Charged side chains are already well served by water, so a binder that covers them must offer partners in return. That is the problem posed by this site on a GGDEF domain-containing protein from Holdemanella, where acidic and basic groups lie among nonpolar ones beside an exposed strand edge. All structures and binding effects here are computed, not measured.

Target sequence: MTGILNRRSREKMIERVLNNKVSGMMCLVDCDKFKSINDMYGHMAGDEVIVAIAHTLQKSCRDKDVVMRLGGDEFVLFIPGVTERKCANAFFKRLFENLKQIQIESIKDHPIIMSLGACIYDGKEELTFDELYCRADMAMYQSKKVEGYSATIYKKK

Starting binder sequence: PPPPSALSPAARRERRAQLRAVFRVLKDFIDNGPPDLSREEAKALRRALGFMLEILLNGSEPDFETIR

Structure prediction before any mutation:
């Protein structure tokens, strides 16, 4: 499949946003224990989960938002204009509610749990895509330490 | 070695550029590297590399705020 090609096109879109100093929030979304879903229910079930997550993310985002699949069960969002903690929290709550509604017949006995990690970009710091991604990924790692749905925002000390 | 905050502004910029260059080389190796590196191993290495870069550039561990 052309997932890598789509990733490259989307990465360039996000790099252009950063080069133009557009403020906003990068958010990583990852399905907890996705390998277990594939192991227990097969790769077709895993693909259904991926499709459901992708559709839900698209529905939860505006046309100006960027939604990108990195590969497997990892997604990157860039949400222009979300630069305040309370706006970020409102977005997370809405996204959680939408993600919790995913129901897949083939794995109906297995909960789909997502972890989110985010970094707000102020439009001023010189950052590459990879650097912003790493900050959001460190935040997502903190979310993975908590059972159930959680979102973590990176804060520069 | 002295902490990053002890360097002149110019020296800090040069150090940041050097660390970013090293990070890019190592990340590219992980992303395009050995065939026996699993997806999970590559992900863990990228996370560790990113964490190291953040500490080296900013001199301390980042902070976080988690919401359930």

This 68-residue minibinder, our first lead, meets the target with two helices and a terminal strand. Mutations are always in the binder, and each mutant is built from and compared with the current lead.

## Mutant 1

We begin with E54→M and E65→D. On the second helix, E54 forms a salt bridge with target R135, hydrogen-bonds to Y154 and touches M138. On the strand, E65 pairs with target R85. With these mutations, predicted affinity falls. D65 keeps its partners, while M54 makes only packing contacts, so the lost polar bonds at 54 are the likelier cause.

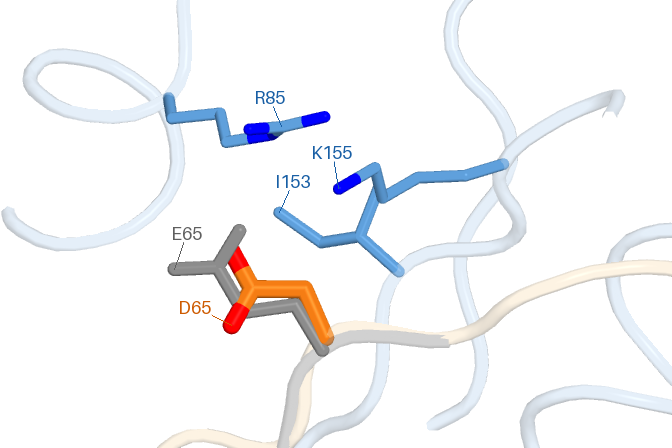
E65→D beside target R85, I153 and K155, with the old side chain gray, the new one orange and target residues blue. Only one of the repeated predictions is pictured each time, with dashes for its possible hydrogen bonds; a bond that most other predictions lack is treated as absent in the text.

## Mutant 2

R20→N and F23→W alter the first helix, where R20 bonds to target E131 and the E126 backbone, and F23 rests on C134. What happens to modelled binding is that it goes down. No reliable pose emerges. Asparagine lacks arginine's charge and reach, and tryptophan needs extra room; either could matter.

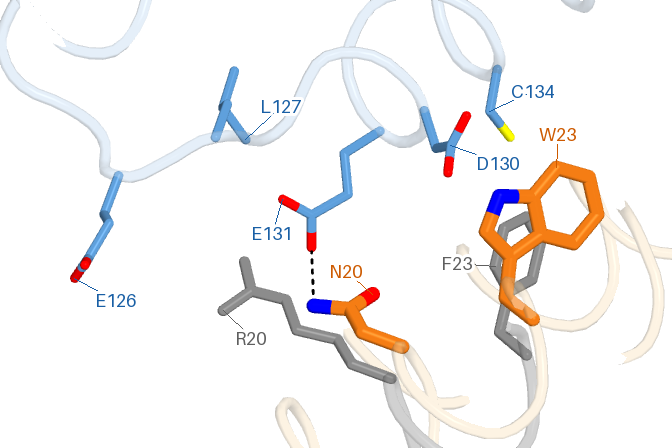
R20→N and F23→W near target E126, D130, E131 and C134.

## Mutant 3

Next come E61→D, at a loop residue that grazes target K157, and D63→Y, whose position shares a backbone hydrogen bond with target K155. This sequence is predicted to bind more loosely. The backbone bond survives, and Y63 lies against both lysines. Perhaps these positive neighbors prefer an acid to a ring.

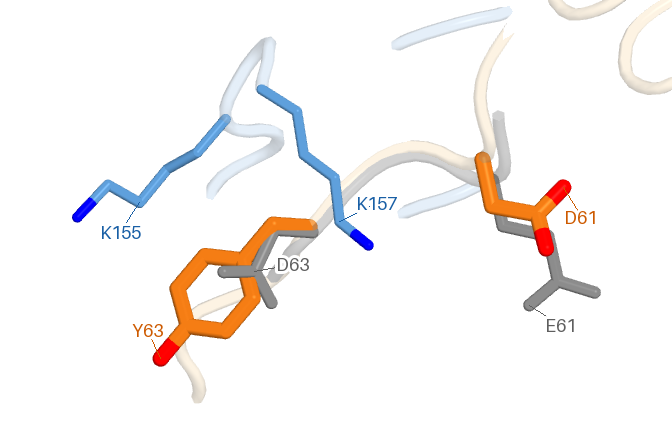
D63→Y and E61→D with target K155 and K157.

## Mutant 4

E40→P changes a second-helix residue with no steady partner, and E65→K changes the acid paired with target R85. The prediction is a regression from the current lead, with the binder's placement uncertain. Proline can disrupt a helix, and lysine would repel R85; we cannot separate the two.

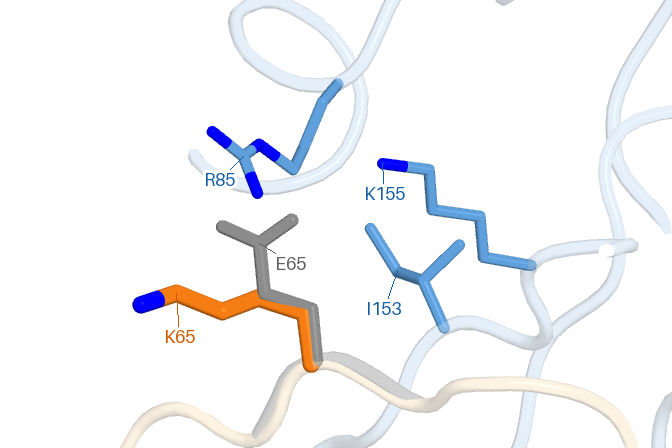
E65→K with target R85, I153 and K155.

## Mutant 5

R20→E reverses the charge facing target E131. N58→D changes a second-helix residue that only brushes target R135, Y154 and K156. Computed affinity falls, and the pose is unresolved. Placing one acid opposite another at position 20 is a plausible reason.

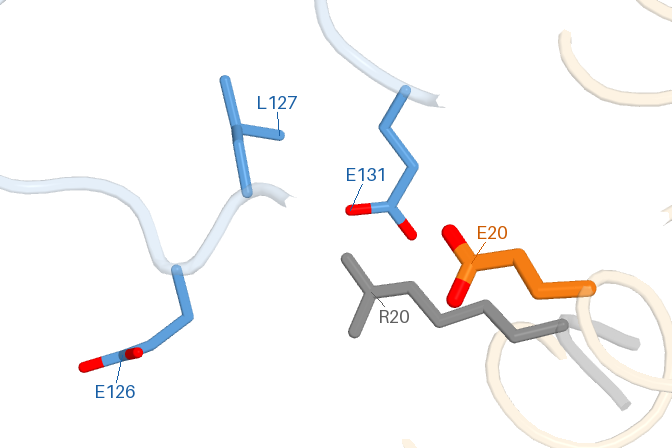
R20→E with target E126, L127 and E131.

## Mutant 6

Here we have K43→Q, N58→P, E61→K and P62→A. On the second helix, K43 pairs with target D30 and touches E74. Loop residue P62 sits against target M138 and Y154, while N58 and E61 make only glancing contact. Predicted binding goes down sharply, with no dependable pose. Lost charge, a helical proline and a looser loop could each contribute.

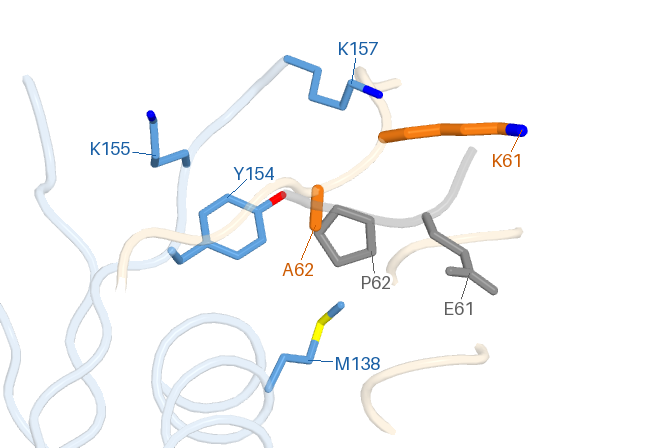
P62→A and E61→K with target M138, Y154, K155 and K157.

## Mutant 7

The mutations are A42→K, K43→R, F51→Y and N58→F, all on the second helix. K43 bridges to target D30 and F51 touches M138, whereas A42 and N58 have little or no contact. The sequence is expected to bind about as tightly as the lead, which stays. R43 adds a salt bridge to target D137, Y51 hydrogen-bonds to Q142, and F58 meets K156. Binder P62 leaves target M138, so gains and losses may cancel.

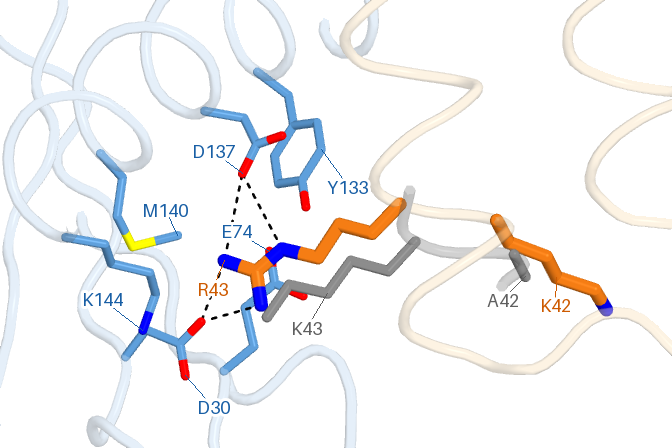
K43→R and A42→K near target D30, E74, Y133 and D137.

## Mutant 8

K43→R and F51→Y, at the contacts with target D30 and M138, now accompany D63→E and R68→Q. D63 holds the backbone of target K155, and terminal R68 touches V146. The result is a predicted improvement, and all four mutations enter the current lead.

R43 forms salt bridges with target D30, E74 and D137, as its broad guanidinium group allows. Y51 stays on target M138, E63 reaches K157, and Q68 adds contact with S150 and a hydrogen bond to the E147 backbone. Since mutant 7 also carried R43 and Y51, the changes at 63 and 68 may matter, but none is isolated.

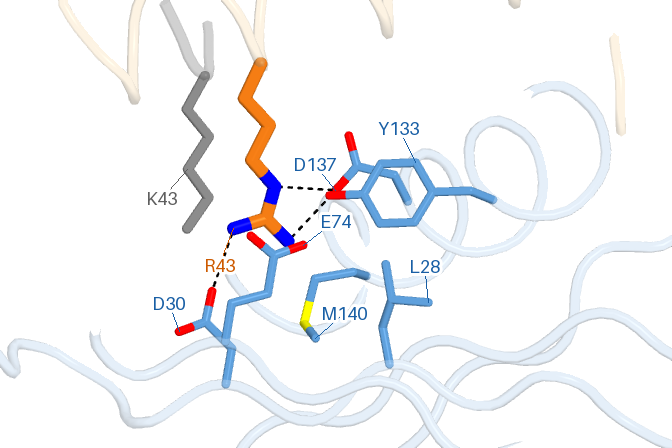
K43→R among target D30, E74, Y133 and D137.

## Mutant 9

Consider R47→K and T66→I. On the second helix, R47 pairs with target D137 and lies across M138 and Y141; on the strand, T66 hydrogen-bonds to target T152. With these mutations, modelled affinity falls. K47 retains only Y141, and I66, lacking a hydroxyl, hardly reaches T152. Both positions lose a polar bond, which probably explains the decline.

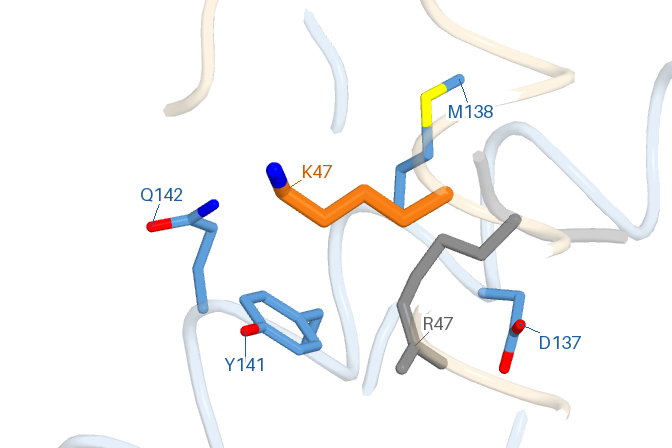
R47→K with target D137, M138, Y141 and Q142.

## Mutant 10

A21→P, in the first helix, and D36→G, in a loop, replace residues with no steady target contact. Predicted binding stays roughly put, and neither is kept. The new residues also stay clear of the target. Binder R16 gains salt bridges to target E125 and E131 but approaches R135, possibly offsetting the benefit.

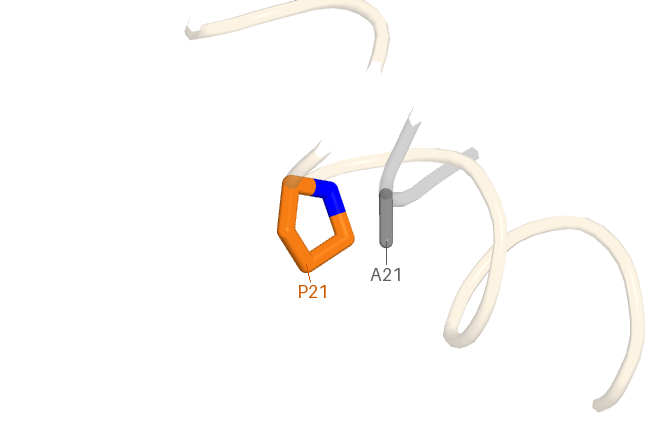
A21→P, with no target residue close enough to draw.

## Mutant 11

K27→R changes a first-helix residue paired with target D130, though also near target R7. N58→D changes a marginal contact with target Y154 and K156. The sequence is computed to bind with about unchanged tightness, so the lead stands. R27 touches D130 without a salt bridge, suggesting that this bond is dispensable. D58 has no steady partner and appears tolerated, which strengthens the case against R20→E in mutant 5.

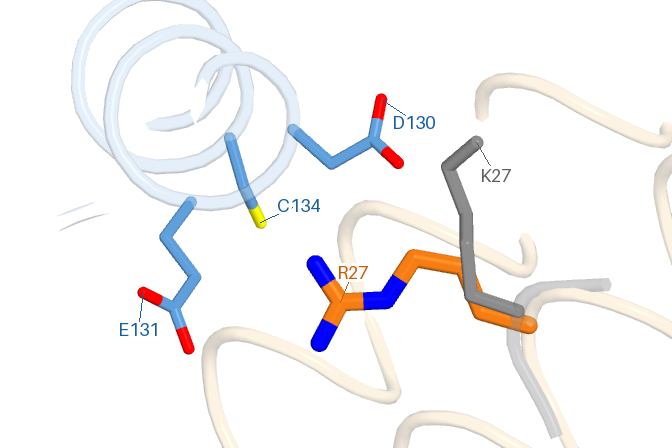
K27→R with target D130, E131 and C134.

## Mutant 12

K27→E and R47→M replace the basic residues paired with target D130 and D137, respectively. The model gives a regression from the current lead. E27 now sets negative charge beside D130. M47 still covers target D137, M138 and Y141, but without a salt bridge. Both repulsion and the missing bridge are plausible costs.

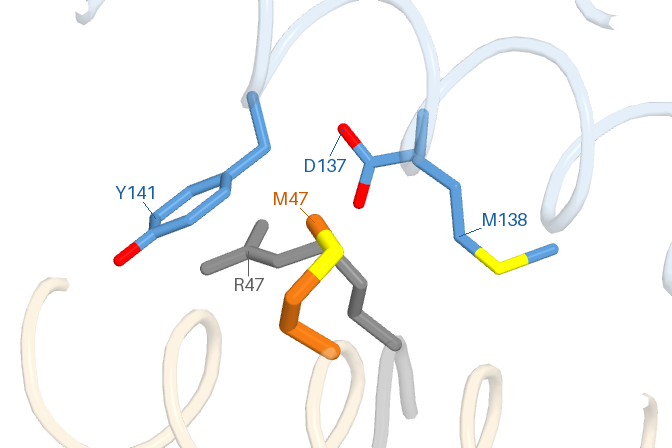
R47→M with target D137, M138 and Y141.

## Mutant 13

Take R20→H, R43→Y, S60→Y and E63→D. R20 pairs with target E131, and R43 with D30, E74 and D137. Loop residue S60 skims target K157, while E63 contacts K155 and K157. Predicted affinity falls steeply, and no trustworthy pose remains. Removing positive charge from two acidic patches is the likeliest explanation.

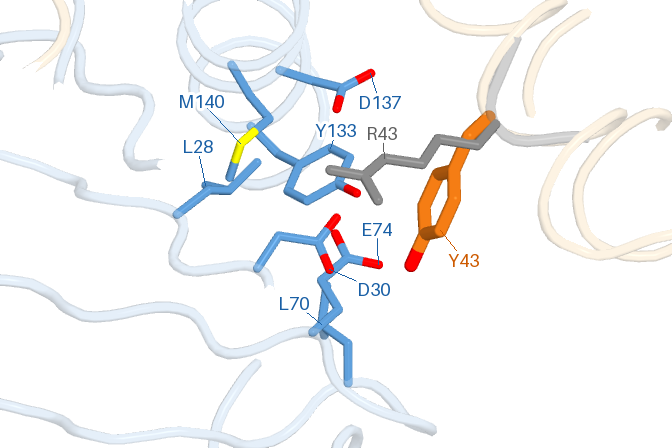
R43→Y laid onto the earlier design's pose, with target D30, E74, Y133 and D137.

## Mutant 14

This mutant combines R20→F, R39→N, F64→Y and I67→M. R20 pairs with target E131, and second-helix R39 with E74 and the G71 backbone. On the strand, F64 nestles among target M138, A139, Q142, T152 and Y154, and I67 meets N89 and F92. Modelled binding goes down a long way, and the binder cannot be placed with confidence. Salt bridges and nonpolar fit may both suffer.

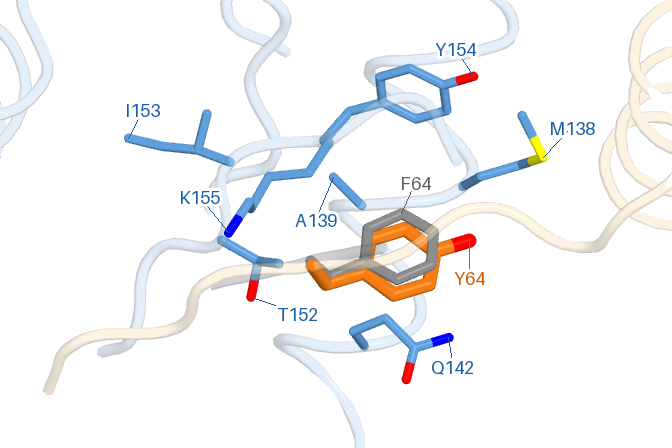
F64→Y with target M138, A139, Q142, T152 and Y154.

## Mutant 15

P1→L sits at the amino terminus and Q18→F in the first helix; neither original residue has a steady target partner. This sequence is predicted to bind more tightly and becomes the current lead. L1 and F18 also stay off the target. Binder K27 is no longer close to target R7, which may ease repulsion, but that also happened in mutant 10 without benefit. The contacts leave the gain unexplained.

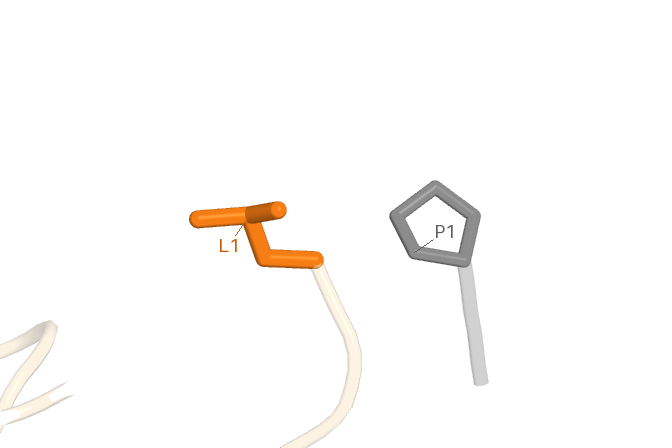
P1→L with the old binder laid onto the new pose and no target residue close enough to draw.

## Mutant 16

Now come R20→E, E54→D, F64→Y and Q68→F. R20 pairs with target E131 and E54 with R135; F64 sits between target M138 and Y154, and Q68 bonds to the E147 backbone. The prediction is a large regression. E20 faces the like charge of E131, while D54 and Y64 largely keep their partners. F68 shifts to target F92, K93 and F96. Charge reversal is the clearest suspect, though burying the hydroxyl of Y64 could also cost.

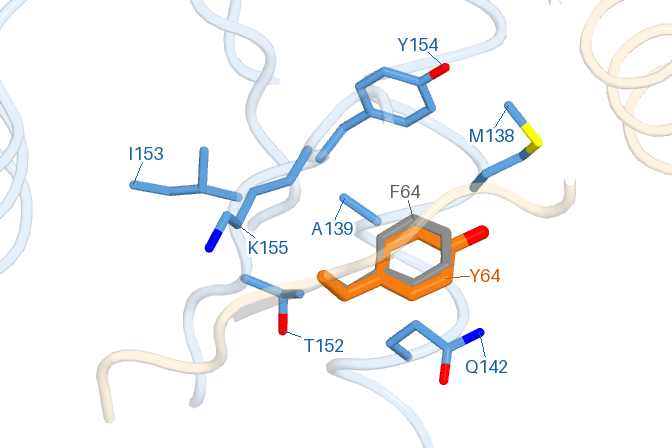
F64→Y among target M138, A139, Q142, T152 and Y154.

## Mutant 17

A42→K and L49→V change second-helix residues without steady target contacts. With them, predicted affinity rises greatly, and both join the current lead. Neither new side chain engages the target. Elsewhere, binder E61 gains a backbone hydrogen bond to target K157, while binder E54 loses packing against target R135. These shifts hardly explain so large a gain; the helices may settle differently.

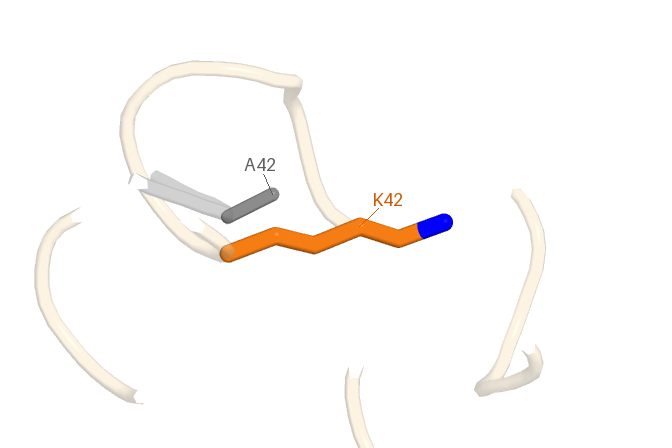
A42→K, with no target residue near enough to show.

## Mutant 18

The mutations are R16→A, E63→Q, F64→H and T66→E. First-helix R16 bonds to target E125 and the E126 backbone. E63 pairs with target K157, F64 occupies the patch around M138, and T66 hydrogen-bonds to T152. Computed binding goes down markedly. A16 loses contact, Q63 loses the salt bridge, H64 leaves target A139 and Y154, and E66 only brushes T152. The damage is probably shared.

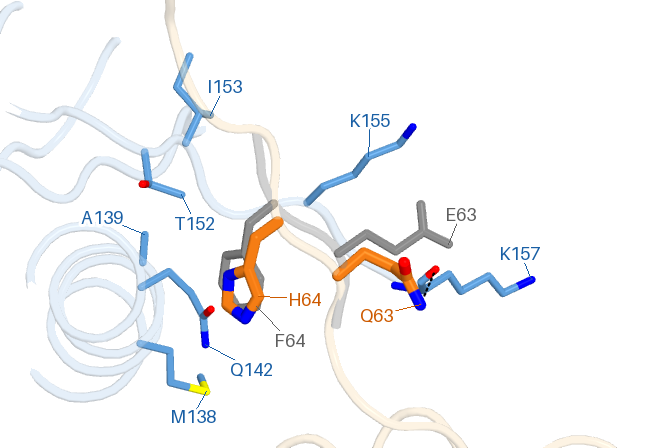
F64→H and E63→Q with target M138, A139, Q142, T152, K155 and K157.

## What this target wants

The best design is mutant 17, predicted to bind far better than the start, with a confidently modelled interface. It carries P1→L, Q18→F, A42→K, K43→R, L49→V, F51→Y, D63→E and R68→Q.

Final binder sequence: LPPPSALSPAARRERRAFLRAVFRVLKDFIDNGPPDLSREEKRALRRAVGYMLEILLNGSEPEFETIQ

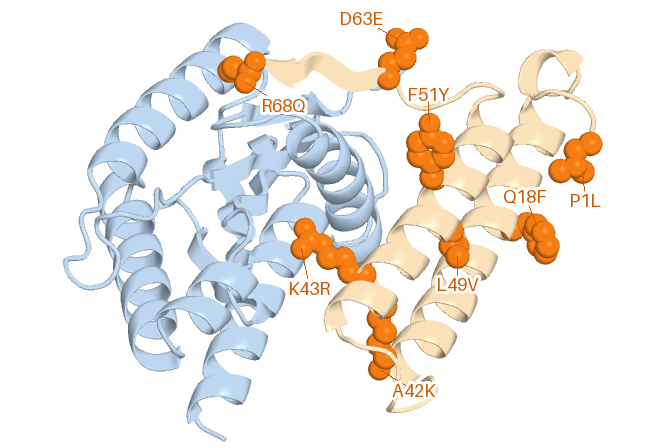
The whole final complex, target pale blue and binder pale orange, with side chains that differ from the start as orange spheres.

The predictions favor long, positive side chains facing the target's acids: binder R20 at E131, R43 among D30, E74 and D137, and R47 at D137, supported by R16, K27 and R39. Opposite the target's bases they favor acids, with binder E54 at R135, E63 at K157 and E65 at R85.

They also favor preserving the strand's backbone bonds to target A151, I153 and K155. Along that strand, the preferred binder residues are a nonpolar ring, F64, between target M138 and Y154, a hydroxyl from T66 for target T152, and aliphatic I67 against target F92. Nearby, binder Y51 and P62 cover target M138.

Because mutations always came in groups, individual preferences remain inferences, and some predicted gains arose away from the interface. The models argue against acids at binder positions 20 and 27, lysine at 65, replacing R47, removing the charge at 43 or 54, and more polar rings at 64.